Client: How does a nanobody grip a surface where lysines and arginines surround hydrophobic side chains and exposed backbone? My target is ribosomal protein uL18 from Aquifex pyrophilus.

Target sequence: MPRLKTRREKRLRRHKRIRKKVFGTPERPRLCVYRSLNHFYAQIIDDTIGHTLVSASTLDPEFEKITGKRGGKSIKDAEVVAEIIARRALEKGIKKVVFDRGGFKYHGKIKAFADKCREMGLEF

Starting nanobody: QLQLVESGGGLVQAGGSLRLSCTASGSIYAMGWFRQGPGKEREFVAYIKWDGGKTYYADSVKGRFTISRDNAKNTLYLQMNSLKSEDTAVYYCAARLSYFSAELVWGKGTRVTVSS

Consultant: It has to reconcile charge, shape and hydrogen bonding. All the structures and outcomes we discuss are model predictions, plausible but not checked by experiment. Numbering is sequential along each chain and follows no antibody scheme. The baseline means the best design so far.

Client: Binder K54, in CDR2, lies near the like charge of target R28. If the baseline acquires K54Q, which way does binding move?

Consultant: Probably nowhere; predicted binding stays about level, so the baseline stands. The pose shifts, and Q54 rests against target K20 and K21, hydrogen bonding to their backbone. Contacts elsewhere come and go, so gains and losses may cancel.

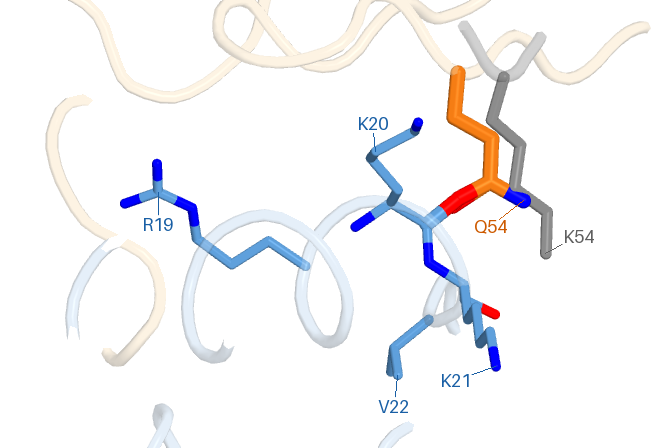
K54Q beside target R19, K20, K21 and V22, with the old side chain gray, the new one orange and target residues blue. In every panel, a dashed line is a polar contact in that particular model; the discussion ignores those that don't recur across predictions.

Client: Binder framework residue Y47 leans on target F23. Is it true that Y47M would impair recognition?

Consultant: True, predicted recognition suffers badly. The mutant has no reliable pose. Perhaps a flexible methionine cannot replace the packing of one aromatic ring against another.

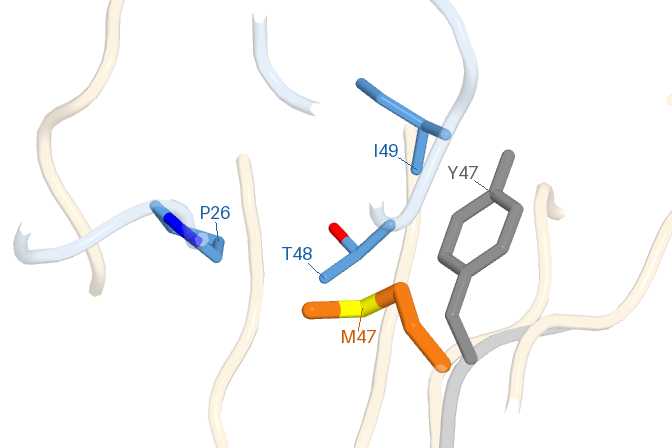
Y47M, with target P26, T48 and I49.

Client: In the binder's CDR3, R96 forms a salt bridge with target D47, Y99 touches target G102 and F104, and F100 covers target C32 to Y34 and Y41 to Q43. If we make R96Y, Y99K and F100M, do we lose affinity?

Consultant: Yes, predicted affinity falls steeply, and no convincing complex emerges. Giving up a salt bridge and two aromatic contacts is a plausible cause, though the blame cannot be divided.

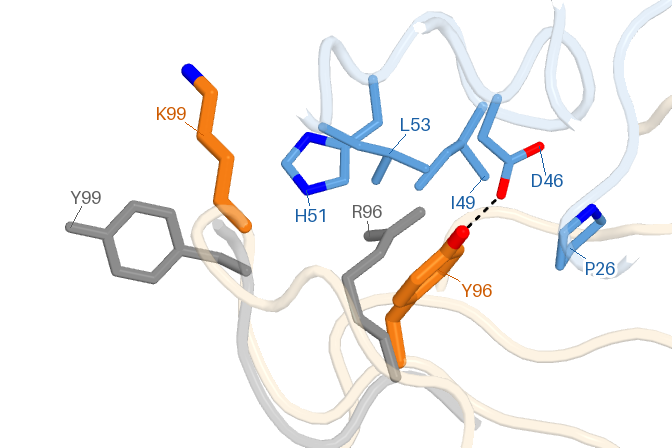
R96Y and Y99K, with target P26, D46, I49, H51 and L53.

Client: My colleague thinks F100Y alone, on that same patch of target strands, binds more poorly than the baseline. What is your opinion?

Consultant: The prediction sides with your colleague, by a wide margin. The binder's placement becomes uncertain. Tyrosine adds only a hydroxyl, which suggests that the patch lacks either room or a hydrogen-bond partner at the ring's tip.

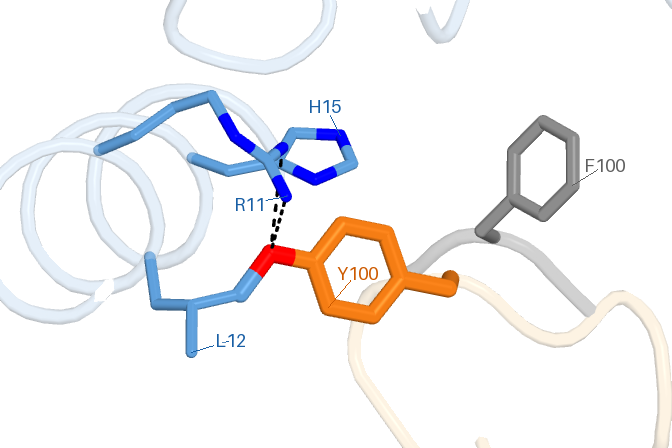
F100Y, with target R11, L12 and H15.

Client: Binder W50, in CDR2, lies against target R19 and K20. Suppose the baseline acquires W50E: where does binding go?

Consultant: Sharply downward, the model predicts, with no dependable pose. An acid looks suited to those basic neighbours, but their long hydrocarbon stems may need tryptophan's broad face more than a countercharge.

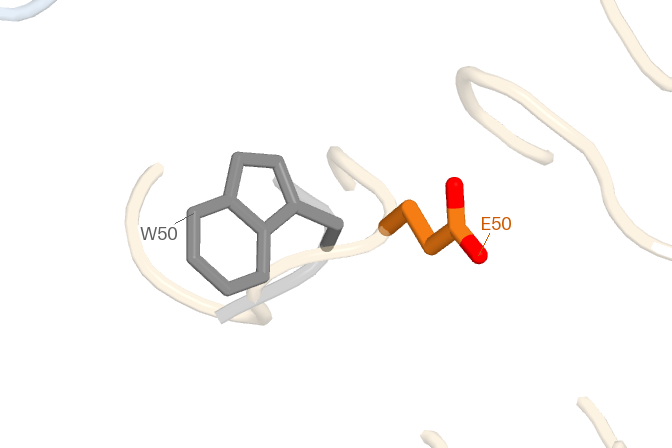
W50E, with no target residue near enough to draw.

Client: Binder L104, at the end of CDR3, only grazes target D47. L104Y would impair recognition: true or false?

Consultant: False; predicted recognition improves greatly, and this mutant becomes the baseline. Y104 hydrogen bonds to the backbone of target D47 and lies against G50. The pose shifts, with binder Y99 gaining target C32 and a hydrogen bond to the V33 backbone. Tyrosine's reach and hydroxyl probably anchor the loop where leucine cannot.

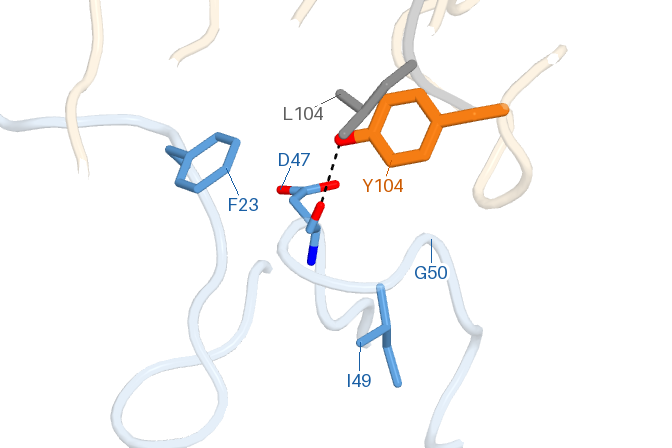
L104Y, with target F23, D47, I49 and G50.

Client: Binder R96 still pairs with target D47, while Y99 and F100 now share target C32 and V33. Do R96Y, Y99I and F100V together cost affinity?

Consultant: Yes, a great deal of predicted affinity, and the pose is unresolved. Isoleucine and valine are hydrophobic but may be too short to replace the rings; the missing salt bridge could matter just as much.

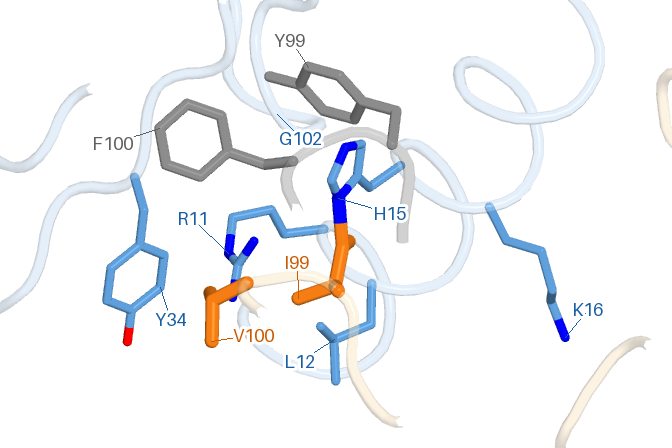
Y99I and F100V, with target R11, L12, H15, K16, Y34 and G102.

Client: Binder Y56, just past CDR2, spans target K21, V22 and F23. Is my colleague justified in expecting Y56M to bind more poorly?

Consultant: Yes, modelled binding is weaker. Of those partners, M56 keeps only F23. The ring's wider coverage seems to matter, and new backbone hydrogen bonds from binder T55 and S101 do not make up the difference.

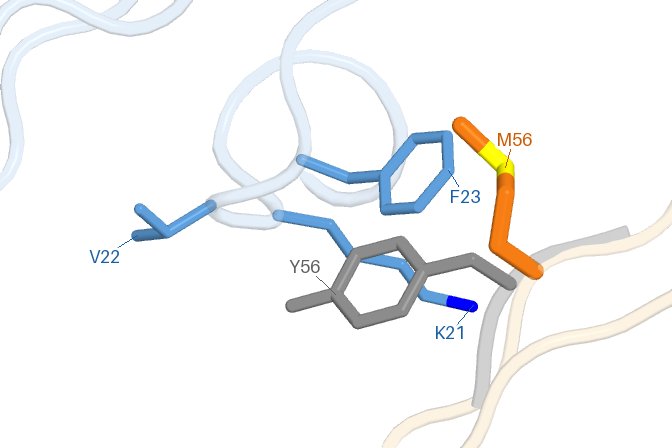
Y56M, with target K21, V22 and F23.

Client: Binder F100 covers its strand patch and makes a backbone hydrogen bond to target Q43. In which direction would F100K move binding?

Consultant: Far downward, according to the prediction. No trustworthy pose remains. Lysine presumably pays to bury a charge where the ring fits, and the target's basic surroundings are unlikely to help.

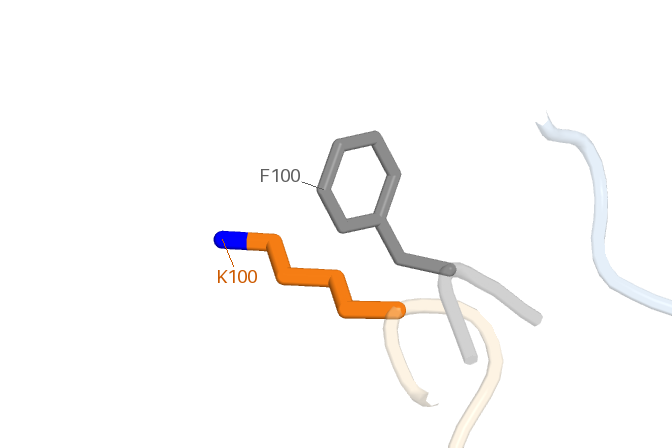
F100K, with no target residue within drawing range.

Client: In the current pose, binder K54 just brushes target I18 and R19. Would it be true to say that K54D impairs recognition?

Consultant: No, recognition is predicted to improve, and K54D joins the baseline. D54 has no persistent partner, so direct contacts don't explain the gain. Longer-range attraction to the basic target might. That would fit neutral glutamine making little difference, although that mutation is on an earlier baseline.

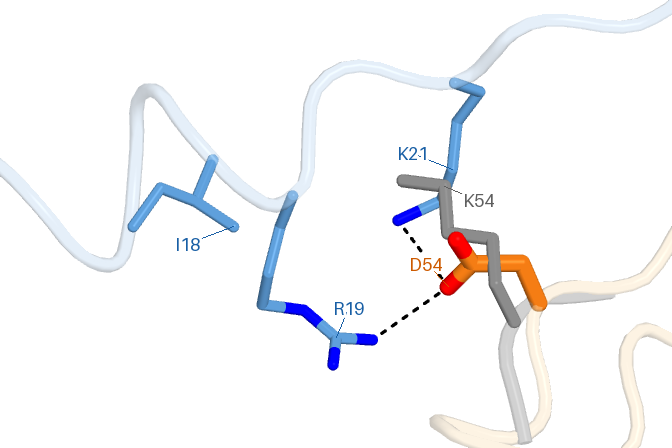
K54D, with target I18, R19 and K21.

Client: Binder A102, in CDR3, nestles against target I45, H51 and T52. If we make A102T, do we lose affinity?

Consultant: Yes, computed affinity drops heavily. T102 only skims target Q43, G50, H51 and T52, and the I45 contact disappears. The space probably fits a methyl group but not a branched, more polar side chain.

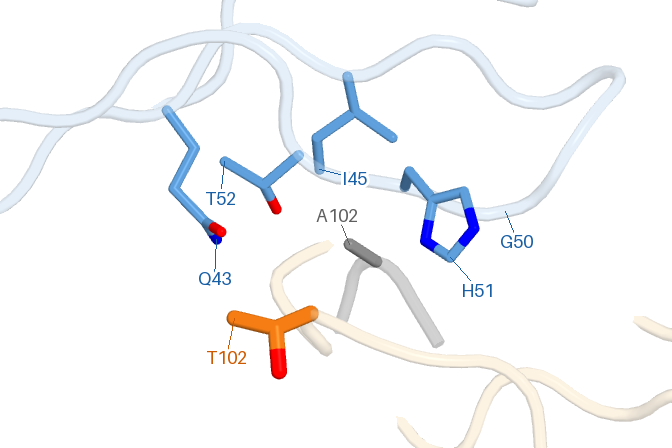
A102T, with target Q43, I45, G50, H51 and T52.

Client: F100S, A102L and Y104L change the binder's ring on the strand patch, its methyl on target I45 and its tyrosine at target D47. My colleague expects poorer binding. Do you agree?

Consultant: Yes, predicted binding is much poorer, with no credible pose. Lost aromatic packing, crowding at 102 and reversal of L104Y could each contribute, but this mutant cannot separate them.

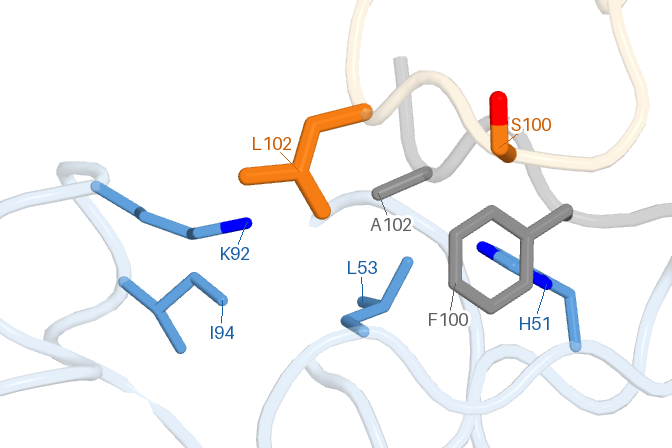
F100S and A102L, with target H51, L53, K92 and I94.

Client: Binder G52, in CDR2, has no steady partner, F100 occupies the strand patch, and S101 lightly touches target R30 and I45. If the baseline acquires G52S, F100W and S101A, how does binding move?

Consultant: Slightly upward in the prediction, so all three are carried forward. S52 meets target K16, W100 keeps phenylalanine's partners, and A101 has no lasting contact. Binder Y99 trades its hydrogen bond to target R30 for one to the backbone of target D100, while binder A102 loses target H51 and T52. The patch apparently accepts a larger ring, but no single mutation can take the credit.

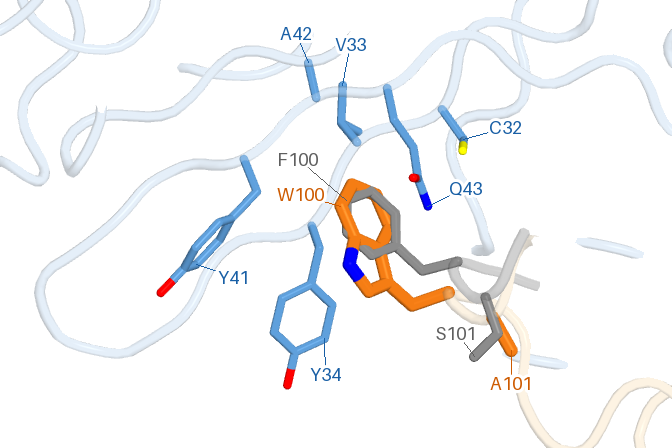
F100W and S101A, with target C32, V33, Y34, Y41, A42 and Q43.

Client: Binder Y104 hydrogen bonds to the target's D47 backbone and now rests on both I49 and G50. Y104H would impair recognition. True?

Consultant: True, modelled recognition is severely impaired. H104 makes only glancing contact with those residues, probably because it is too short to keep the hydrogen bond. A new salt bridge from binder D54 to target R19 does not rescue it.

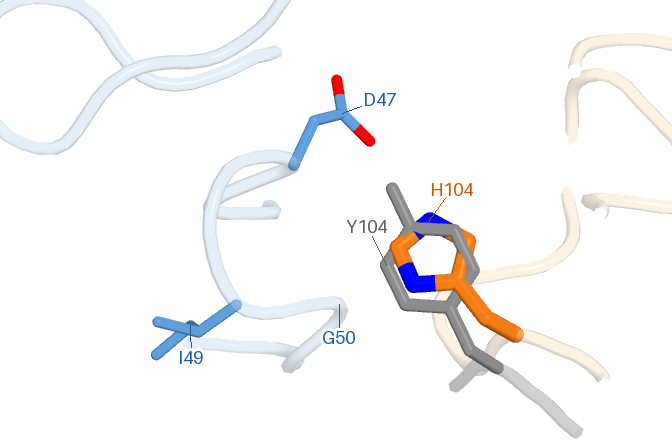
Y104H, with target D47, I49 and G50.

Client: Binder D51, in CDR2, has no regular contact with the target. Do we lose affinity with D51V?

Consultant: No, predicted affinity is about the same, and the baseline keeps D51. V51 also finds no stable partner, although some CDR3 contacts rearrange. Losing this acid seems harmless, so any benefit of negative charge probably depends on its position.

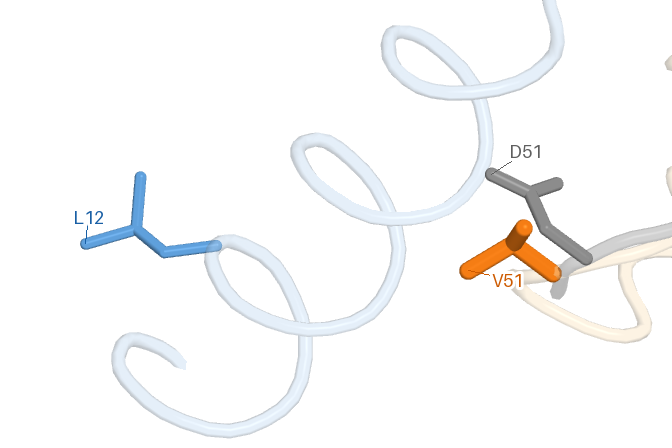
D51V, with target L12.

Client: Which design ranks highest overall?

Consultant: The one carrying G52S, K54D, F100W, S101A and L104Y. It is predicted to bind far better than the start, with a confidently modelled interface.

Its sequence: QLQLVESGGGLVQAGGSLRLSCTASGSIYAMGWFRQGPGKEREFVAYIKWDSGDTYYADSVKGRFTISRDNAKNTLYLQMNSLKSEDTAVYYCAARLSYWAAEYVWGKGTRVTVSS

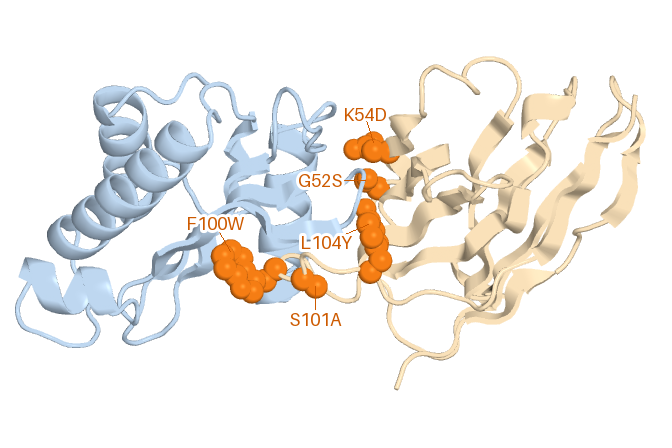
The whole final complex, with the target pale blue, the binder pale orange and side chains that differ from the start as orange spheres.

Client: So what does this target want from a binder?

Consultant: The predictions favor an interface carried by CDR3. Binder position 100 calls for a large, mostly nonpolar ring on the target's strands: phenylalanine, or tryptophan as seen alongside S52 and A101. Position 102 suits a small alanine against target I45, and 104 a tyrosine that reaches the target's D47 backbone. Binder R96 and Y99 add a salt bridge and hydrogen bonds to target backbone, though neither is mutated alone.

Outside that loop, they favor binder tyrosines 47 and 56 around target F23, tryptophan over glutamate at 50, and aspartate at 54 near the basic surface. They argue against a hydroxyl or positive charge at 100, branching at 102, shorter side chains at 104, and trading the aromatic rings for flexible or charged side chains.